# Mutating a nanobody against a YgjP-like metallopeptidase domain

The starting design was a 126-residue nanobody bound, in the model, to a YgjP-like metallopeptidase domain-containing protein from Rhodospirillales. All structures and shifts in binding were computed, and none was checked by experiment.

Target sequence: MPLDSRIPSHLTFEGREVPLELRVSPRARRLSLRLDPGRGGLVLTLPEGLPVARGLDFVERQSGWIAGRLAQLPPRVPFADGAVLPILGADHQIRHAPWARAAVWQDGGLLWVSGAAEHLPRRVTDWLKSEARRQVARRAREKAAGLPALAETRRIRQLGRIAVRETTSRWGSCTARGDLSFCWRLVLAPEAVLDYVVAHEVAHLAHLDHSPAFWRLCRQLTGEADRSRDWLRHHGMRLQRFG

Starting nanobody: EVQLLESGGGEVQPGGSLRLSCAASGFTSGIDWMSWYRQAPGKQREWVSTITNGGRTSYAESVKGRFTISRDNAKNTLYLQMSSLRAEDTAVYYCAALVPSPGIPFENELIFDLYWGQGTLVTVKP

Folding the sequences together gives this model.
Amino acid sequence: MPLDSRIPSHLTFEGREVPLELRVSPRARRLSLRLDPGRGGLVLTLPEGLPVARGLDFVERQSGWIAGRLAQLPPRVPFADGAVLPILGADHQIRHAPWARAAVWQDGGLLWVSGAAEHLPRRVTDWLKSEARRQVARRAREKAAGLPALAETRRIRQLGRIAVRETTSRWGSCTARGDLSFCWRLVLAPEAVLDYVVAHEVAHLAHLDHSPAFWRLCRQLTGEADRSRDWLRHHGMRLQRFG
Amino acid sequence: EVQLLESGGGEVQPGGSLRLSCAASGFTSGIDWMSWYRQAPGKQREWVSTITNGGRTSYAESVKGRFTISRDNAKNTLYLQMSSLRAEDTAVYYCAALVPSPGIPFENELIFDLYWGQGTLVTVKP
């Protein structure tokens, strides 16, 4: 599509100037609008073939949602010496120990990080990803093993690969093949909330939709499903402000 | 699963009328909006008309006053009443629907899936 219509670099919502980044995805179907918690700007992703003007019309229709999310944007928490991270809901303070031989380790309420200060954000991130993988993999395997006894169906897909990654769209997902994927930032949520997201995706091995049977199974796989859903609704954006 | 099936295309004389239908099935949640698009040979797909869930309609300037979009929520069917047809209206007409995506989205993100029908050909004879 030619660029004969202007693509604004910013939009205004209730007197606030908000940066806009437009992306076109070659994926066939997805339209998304995201508030980037890191910069406080909007990212509009359009499927190939949808005209940009129609995407901008969509954004305009979402002005109330945008304004509400901008009003609720929590402060950024960079990974630096002294920063406090809620690892599985328990506060840990980052402590820089340049001389230490171990790269990153946990000791009581501290997260020790060695090496040059310029490497600290990457080392903390790598450690959190590793911890997230350990947590989600263990829980997914335990819960999947319990499905034959709990599920209301005998058509249960095999648990496939378990991935942890940076994601911009979902806390978790389950493919048709039974592969699970999780946002690493879940390790900064309370333990029950991380457990709930794992249970939710494991329940998709038995139920592809969000039927009553799906929710009954999900509640059997984790003890605090409704409370954890509510927590993510109210506090999930905070997790995206770390690092 | 989710399907959009267009019908009603065909040949018509200039100045004639035609009514397109699009039957939607397989949706478990409300559809945000439905639209008609068209694509003439060798040209890019262009927007024709949209009707939102609340019933608001909008039209491309080239069809305003001649085309009417409507929706029967009981039948999950979208219509396009075309009148005063011109040779320039010759195209494959596509139905499109925007539907909220399932899953646990981030609180700071809206995700919608855009579905397309296979299209129905409208030919206005020269």
């Amino acid at each position: 599509m030619p660029l004969d219509s202007r693509i604004p670099s910013h939009l205004t919502f209730e007197g606030r100037e908000v940066p806009l980044e437009l992306r076109v995805s070659p994926r066939a179907r997805r339209l998304s609008l995201r508030l980037d918690p890191g910069r406080g700007g909007l990212v509009l992703t359009l499927p190939e073939g949808l005209p940009v003007a129609r995407g901008l019309d969509f954004v305009e229709r979402q002005s109330g949602w945008i304004a509400g999310r901008l009003a609720q944007l929590p402060p950024r928490v960079p990974f630096a010496d002294g920063a406090v991270l809620p690892i599985l809901g328990a506060d840990h303070q980052i402590r820089h120990a340049p001389w230490a031989r171990a790269a990153v380790w946990q000791d009581g309420g501290l997260l020790w990080v060695s090496g040059a200060a310029e490497h600290l954000p990457r080392r903390v991130t790598d450690w959190l990803k590793s911890e997230a993988r350990r947590q989600v993999a263990r829980r997914a395997r335990e819960k999947a093993a319990g499905l034959p006894a709990l599920a209301e169906t005998r058509r249960i897909r095999q648990l496939g690969r378990i991935a942890v990654r940076e994601t911009t769209s979902r806390w978790g997902s389950c493919t048709a093949r039974g592969d699970l994927s999780f946002c690493w930032r879940l390790v900064l949520a309370p333990e029950a909330v991380l457990d709930y997201v794992v249970a939710h995706e494991v329940a998709h091995l038995a139920h592809l939709d969000h039927s009553p049977a799906f929710w009954r199974l999900c509640r059997q796989l984790t003890g605090e499903a409704d409370r954890s859903r509510d927590w993510l609704r109210h506090h999930g954006m905070r997790l995206q402000r770390f690092g | 699963e989710v399907q959009l099936l267009e019908s009603g295309g065909g040949e018509v004389q200039p100045g004639g009328s035609l009514r397109l239908s699009c039957a939607a099935s397989g949706f478990t949640s409300g559809i945000d909006w439905m639209s008609w698009y068209r694509q003439a040979p060798g040209k890019q797909r262009e927007w024709v008309s949209t009707i939102t869930n609340g019933g608001r309609t909008s039209y491309a300037e080239s069809v305003k006053g001649r085309f009417t979009i409507s929706r029967d929520n009981a039948k999950n069917t979208l219509y396009l009443q075309m009148s005063s047809l011109r040779a320039e209206d010759t195209a494959v007409y596509y139905c499109a629907a925007l539907v909220p995506s399932p899953g646990i989205p981030f609180e700071n993100e809206l995700i919608f899936d855009l579905y397309w029908g296979q299209g129905t050909l409208v030919t206005v004879k020269p």

Numbering is sequential along each chain, not by an antibody scheme, and residues are the binder's unless marked as the target's.

The long CDR3 loop made most of the interface. Asn108, Leu110, Phe112 and Leu114 paired their backbones with target Leu35, Leu33, Leu31 and Arg29, respectively, much as neighbouring strands do in a sheet. Phe106 nestled against the target segment from Thr167 to Trp171, while Ile104 reached target Tyr196 and His200. In the framework, Tyr37 rested on target Pro51 and Trp47 on target Arg54. Each round mutated the parent, meaning the best design so far.

## Round 1: Ser101Lys, Ile104Leu and Leu110Ile

With Ser101Lys, Ile104Leu and Leu110Ile, predicted affinity was lower, and the parent was kept. Ser101 had hydrogen-bonded to target Arg170. Lysine gave up that bond and brought a positive charge near target Arg30. Leu104 added packing against target Trp171 and Val197, and Ile110 kept leucine's contacts. Charge repulsion was a plausible cause, although no mutation was isolated.

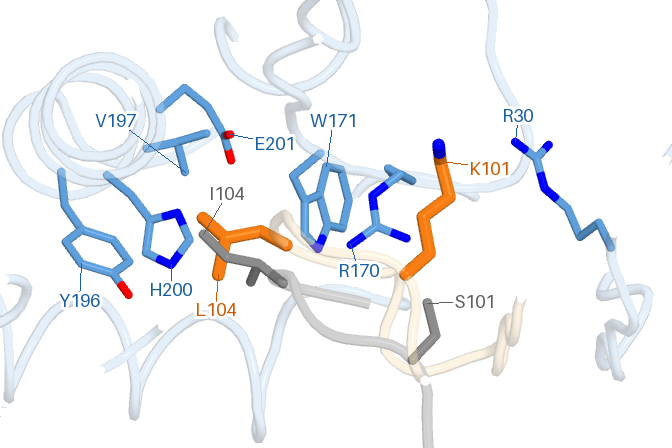
Ile104Leu and Ser101Lys near target Arg30, Arg170, Trp171 and His200, with old side chains gray, new ones orange and target residues blue. Here and below, any dashes link polar atoms that lie close in one sampled model; only those that persist from model to model count as bonds in the text.

## Round 2: Glu109Asp and Leu114Glu

Glu109Asp with Leu114Glu was predicted to be severely damaging and was discarded. Glu109 had lain against target Arg34 and hydrogen-bonded to the backbone of target Ser169, while Leu114 had covered target Pro47 and Leu50. The variant could not be placed reliably, so its contacts were unknown. Shorter reach at 109 or a charge on the nonpolar patch at 114 could have been responsible.

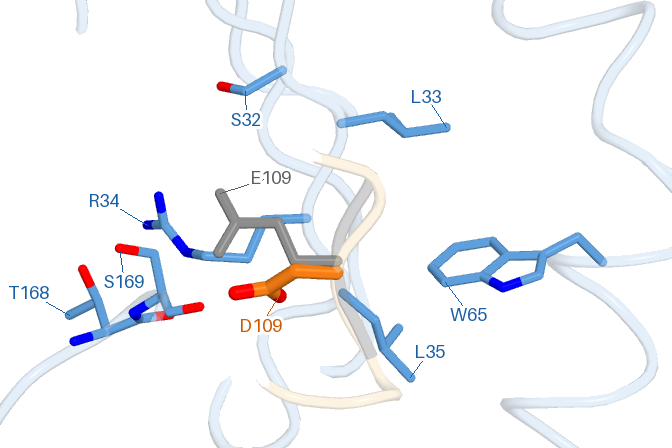
Glu109Asp beside target Arg34, Thr168 and Ser169.

## Round 3: Leu114Asp

Leu114Asp alone was expected to give a far weaker binder, so the parent stayed. No dependable binding geometry emerged. Leucine had offered a hydrocarbon surface to target Pro47 and Leu50, whereas aspartate would probably have had to shed water there with little in return.

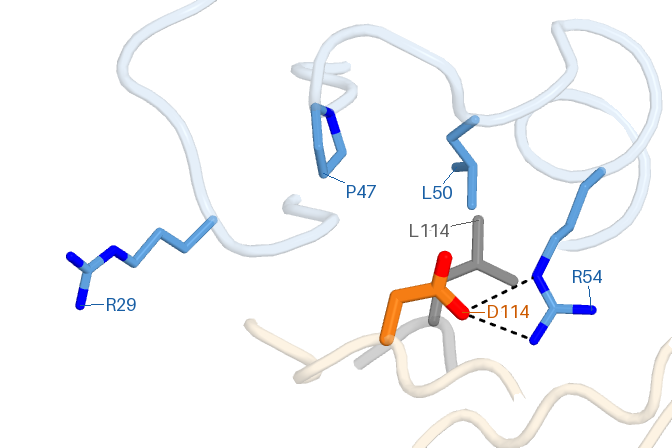
Leu114Asp with target Arg29, Pro47, Leu50 and Arg54.

## Round 4: Gly103Leu, Phe106Ile and Leu114Asp

The combination of Gly103Leu, Phe106Ile and Leu114Asp was far inferior by the score and was dropped. In the parent, Gly103 had only grazed the target, while Phe106 had packed broadly around target Ser169 and Trp171. The variant's position was uncertain. Because Leu114Asp had been enough for a large predicted loss, little could be learned about its companions.

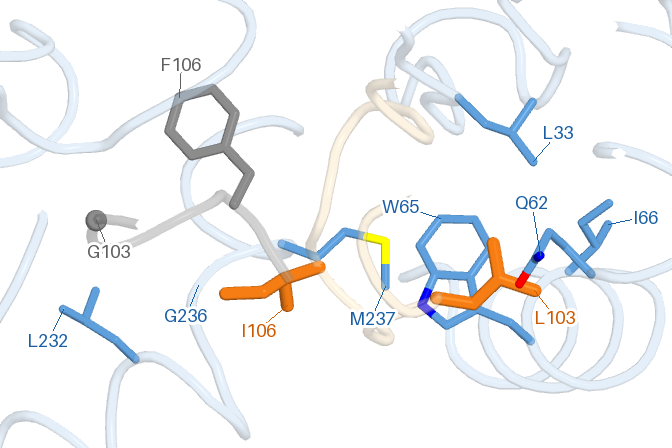
Phe106Ile and Gly103Leu, with the variant overlaid on the parent's pose, near target Leu33, Trp65 and Met237.

## Round 5: Asn108Leu and Tyr115Gln

Predicted affinity was much lower after Asn108Leu and Tyr115Gln, and neither was retained. The Asn108 side chain had hydrogen-bonded to target Gln240 and the backbone of target Leu35, and Tyr115 had leaned on target Arg29. No trustworthy complex was obtained. Leucine's side chain cannot form hydrogen bonds, which offered one explanation, but losing the tyrosine ring may also have mattered.

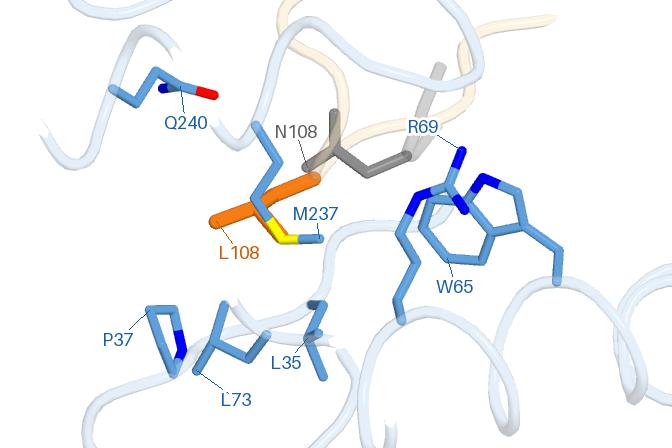
Asn108Leu among target Leu35, Met237 and Gln240.

## Round 6: Ile104Val and Asp113Gly

Ile104Val together with Asp113Gly was predicted to be damaging, leaving the parent in place. Val104 lost isoleucine's backbone bond to target Trp171 and its packing on target Tyr196 and His200. Nearby, Ser101 and Pro102 lost their bonds to target Arg170, and Phe106 left target Thr167. Glycine at 113 removed a salt bridge to target Arg30. Either set of losses could have explained the result.

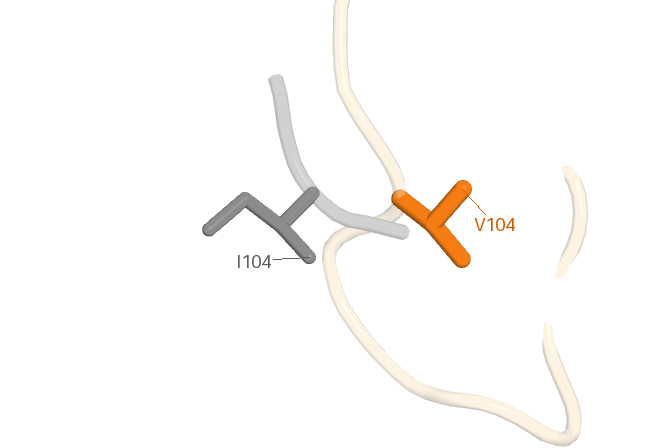
Ile104Val, with the parent overlaid on the new pose and no target residue close enough to draw.

## Round 7: Ile104Arg

Ile104Arg was predicted to be tolerated, with about the same affinity, and was not adopted. Arginine made no lasting contact where isoleucine had met target Trp171, Tyr196 and His200, and the same neighbouring contacts vanished as in round 6. These interactions therefore seemed dispensable. That cast suspicion on Asp113Gly in the previous round, though it was not tested alone.

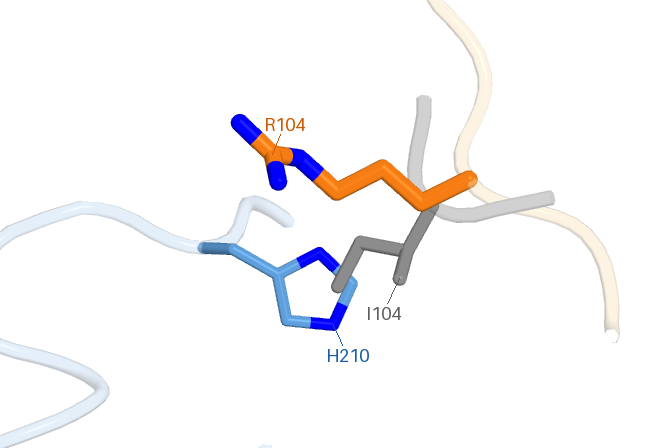
Ile104Arg near target His210, with the parent superposed on the new pose.

## Round 8: Leu110Asn

Leu110Asn gave sharply lower predicted affinity and was rejected. Leucine had paired its backbone with target Leu33 and pressed its side chain against target Gln62 and Trp65. The variant had no reliable placement. Asparagine is similar in size but polar, so this site beside a tryptophan ring probably needed a hydrophobic partner.

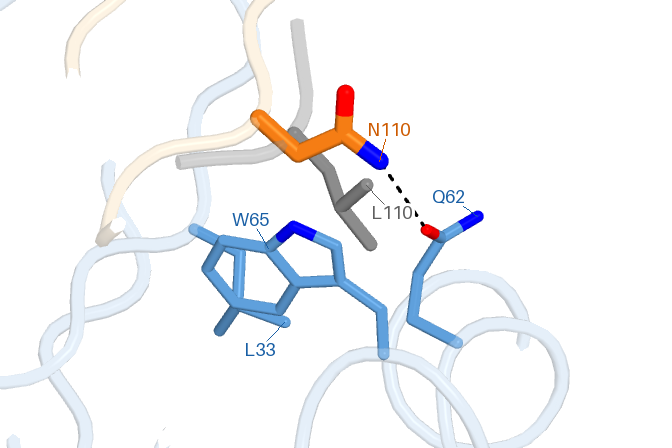
Leu110Asn next to target Leu33, Gln62 and Trp65.

## Round 9: Leu114Ile

By the score, Leu114Ile was inferior to the parent, which was retained. Both isomers made the backbone bond to target Arg29 and touched target Pro47 and Leu50, so the contacts did not explain the difference. Branching closer to the backbone may have made the fit less exact.

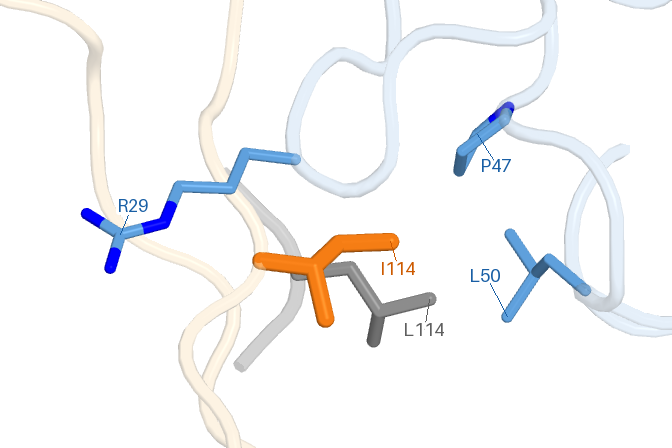
Leu114Ile alongside target Arg29, Pro47 and Leu50.

## Round 10: Arg56Ser and Glu107Pro

Arg56Ser with Glu107Pro was predicted to be advantageous, and the variant became the parent. Arg56, in CDR2, had merely brushed target Arg61, and serine made no consistent contact. Pro107 gave up glutamate's salt bridge to target Arg69 but kept the backbone hydrogen bond to it, and its packing moved from target Arg69 and Arg233 to target Gly236 and Met237. Ser101 lost its bond to target Arg170.

Proline may have stiffened the loop in a suitable shape, or removing Arg56 may have eased repulsion from an arginine-rich surface. Their contributions could not be separated.

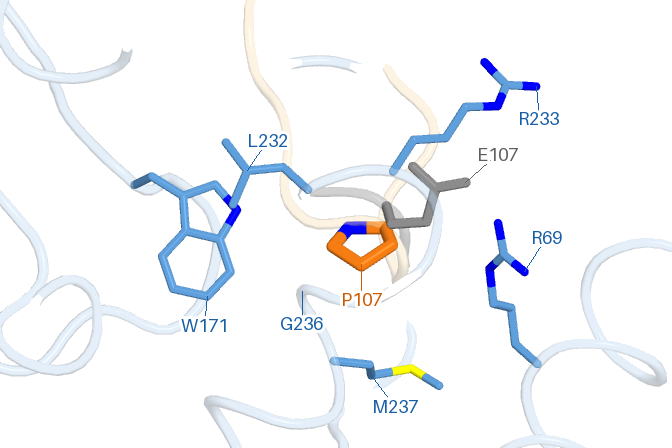
Glu107Pro with target Arg69, Arg233, Gly236 and Met237.

## Round 11: Gly103Arg, Asn108Pro and Phe112His

The variant carrying Gly103Arg, Asn108Pro and Phe112His was expected to be a much weaker binder and was set aside. Its arrangement on the target was unresolved, and each mutation was suspect. Arginine added bulk where glycine had skimmed target His200 and His210. Proline lacked the backbone NH and side-chain amide that asparagine could offer target Leu35. Histidine was more polar than the phenylalanine that had met target Phe58.

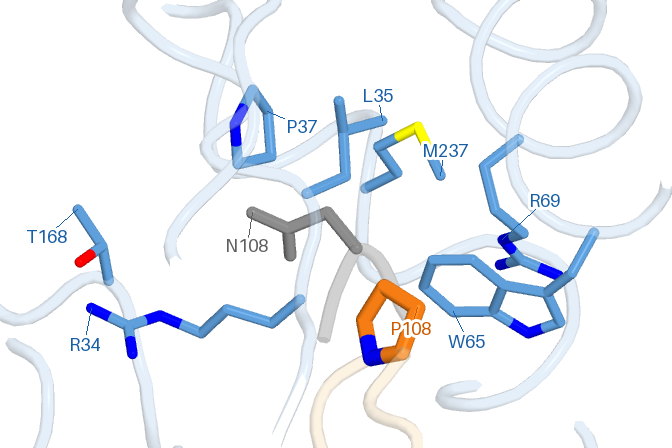
Asn108Pro near target Arg34, Leu35 and Met237.

## Round 12: Ser101Arg and Phe106Ile

Ser101Arg and Phe106Ile lowered predicted affinity and were not carried forward. In this parent Ser101 hydrogen-bonded to target Arg30, and arginine replaced that bond with a close approach of like charges. Ile106 kept none of phenylalanine's steady contacts. Asn108 also lost its side-chain bond to target Leu35, and Asp113 its salt bridge to target Arg30. New interactions, from Asp32 to target Arg61 and Glu109 to target Ser32, apparently did not compensate. Either mutation could have driven the loss.

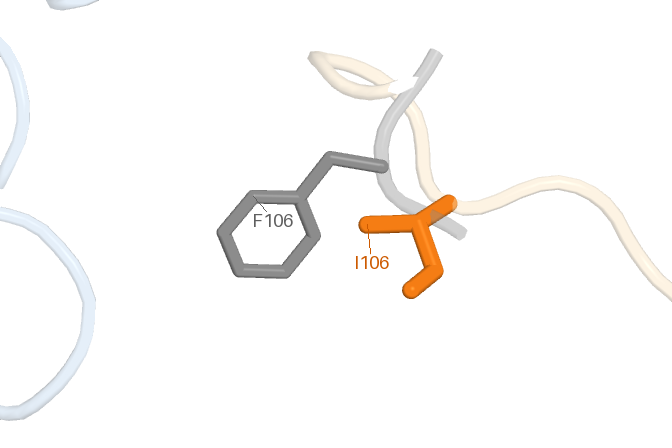
Phe106Ile, with the parent laid over the new pose and no target residue within drawing range.

## Round 13: Ser58Tyr

Ser58Tyr was inferior by the score, so the parent stood. Serine at this CDR2 position had no regular partner, whereas tyrosine lay against target Arg54. Elsewhere, Trp33 gained contact with target Arg54, Trp47 with target Pro51 and Asp32 with target Arg61, while Tyr115 left target Arg29. The contacts, mostly gains, gave no clear reason for the decline.

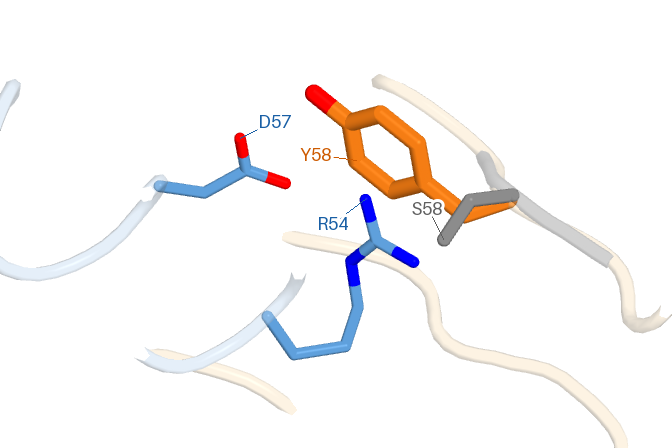
Ser58Tyr by target Arg54 and Asp57, with the parent overlaid on the new pose.

## Round 14: Leu110Tyr

Leu110Tyr was predicted to be highly damaging and was discarded. Tyrosine retained the backbone bond to target Leu33 and the packing on target Gln62 and Trp65, so no missing contact accounted for the result. Taken with Leu110Asn, it suggested a site suited to leucine's compact nonpolar shape and poorly suited to extra bulk or polarity.

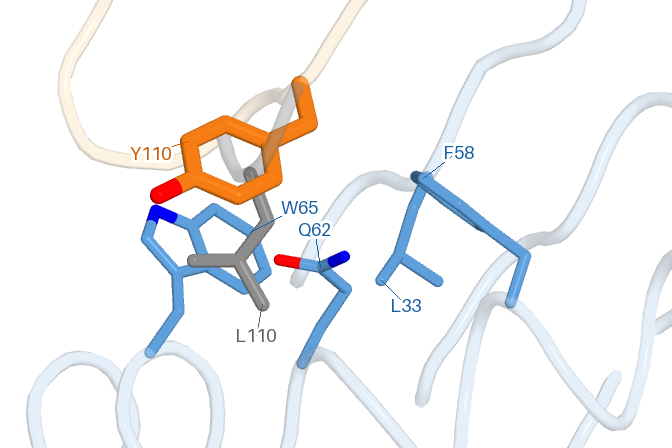
Leu110Tyr amid target Leu33, Phe58, Gln62 and Trp65.

## Round 15: Asp32Tyr

With Asp32Tyr, predicted affinity was higher, and the mutation joined the parent. Aspartate at this CDR1 position had made no persistent contact. Tyrosine packed against target Phe58 and hydrogen-bonded to target Gln62, while neighbouring Trp33 gained contact with target Asp57. A ring tipped with a hydroxyl probably suited this helix because it could serve an aromatic and a polar partner at once.

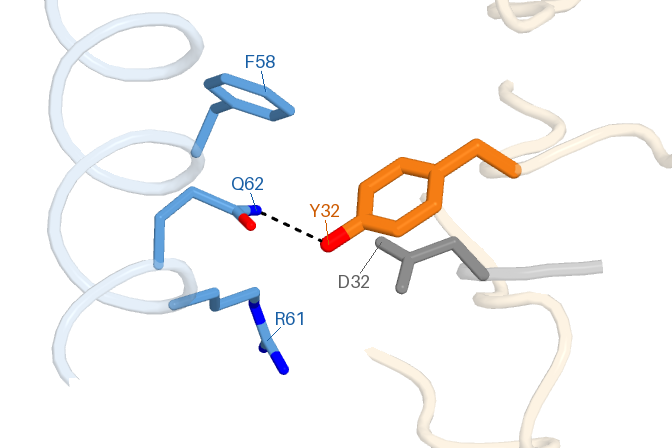
Asp32Tyr facing target Phe58, Arg61 and Gln62.

## Round 16: Ser58Tyr, Ile104Leu and Glu109Thr

Ser58Tyr, Ile104Leu and Glu109Thr together were expected to make a stronger binder, and all were kept. Where serine had been unengaged, Tyr58 packed on and hydrogen-bonded to target Arg61. Leu104 reproduced the parent's contacts with target Trp171, Tyr196, Val197 and His200. Thr109 only lightly touched target Arg34 and Ser169, against which glutamate had packed.

No single mutation could be credited. Tyr58 had met target Arg54 in round 13, so its value may have depended on its surroundings, which now included Tyr32, or the other mutations may have outweighed a cost.

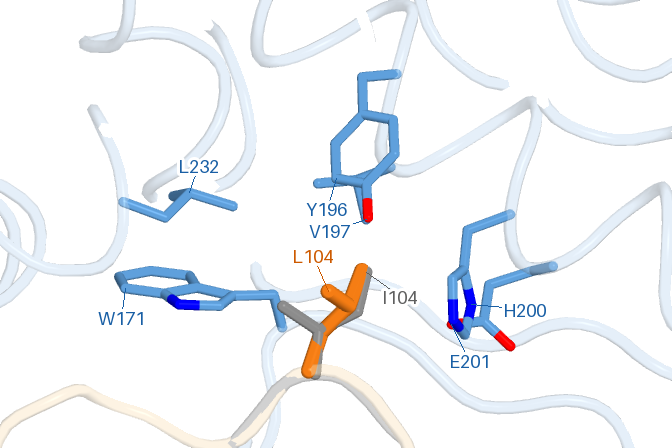
Ile104Leu against target Trp171, Tyr196, Val197 and His200.

## The resulting design

The best design came from round 16 and carried Asp32Tyr, Arg56Ser, Ser58Tyr, Ile104Leu, Glu107Pro and Glu109Thr. Its predicted affinity was far higher than that of the start, and its interface was modelled with confidence.

Final nanobody: EVQLLESGGGEVQPGGSLRLSCAASGFTSGIYWMSWYRQAPGKQREWVSTITNGGSTYYAESVKGRFTISRDNAKNTLYLQMSSLRAEDTAVYYCAALVPSPGLPFPNTLIFDLYWGQGTLVTVKP

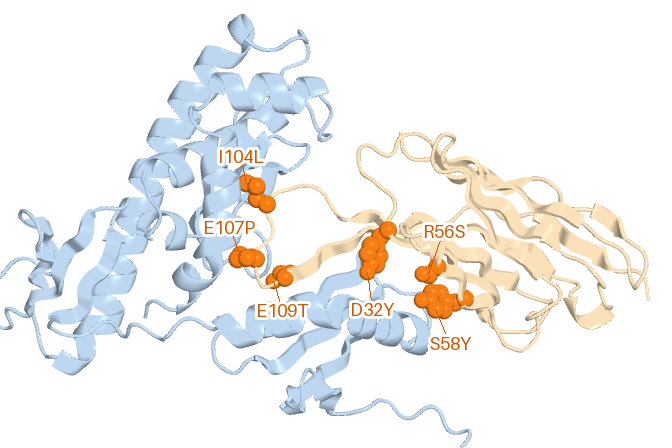
The final complex, with the target pale blue, the binder pale orange and side chains that differ from the start as orange spheres.

## What this target wants from a binder

The predictions favored a CDR3 that paired its backbone with the target from Arg29 to Leu35. The clearest side-chain preferences were for leucine at 110, against target Trp65, and at 114, against target Pro47 and Leu50. The best design also kept the hydrogen-bonding amide of Asn108, the rings of Phe106 and Phe112, and the negative charge of Asp113, although these were only ever mutated in combinations.

Around that core, the predictions favored tyrosine at 32, reaching target Phe58 and Gln62. Serine at 56 with proline at 107 was favored as a pair, and tyrosine at 58 with Leu104 and Thr109 as a group, but Tyr58 alone in an earlier parent was not. Position 104 appeared permissive despite its packing.

The predictions argued against aspartate or even isoleucine at 114, and against asparagine or tyrosine at 110. Less certainly, they disfavored a positive charge at 101, beside target Arg30.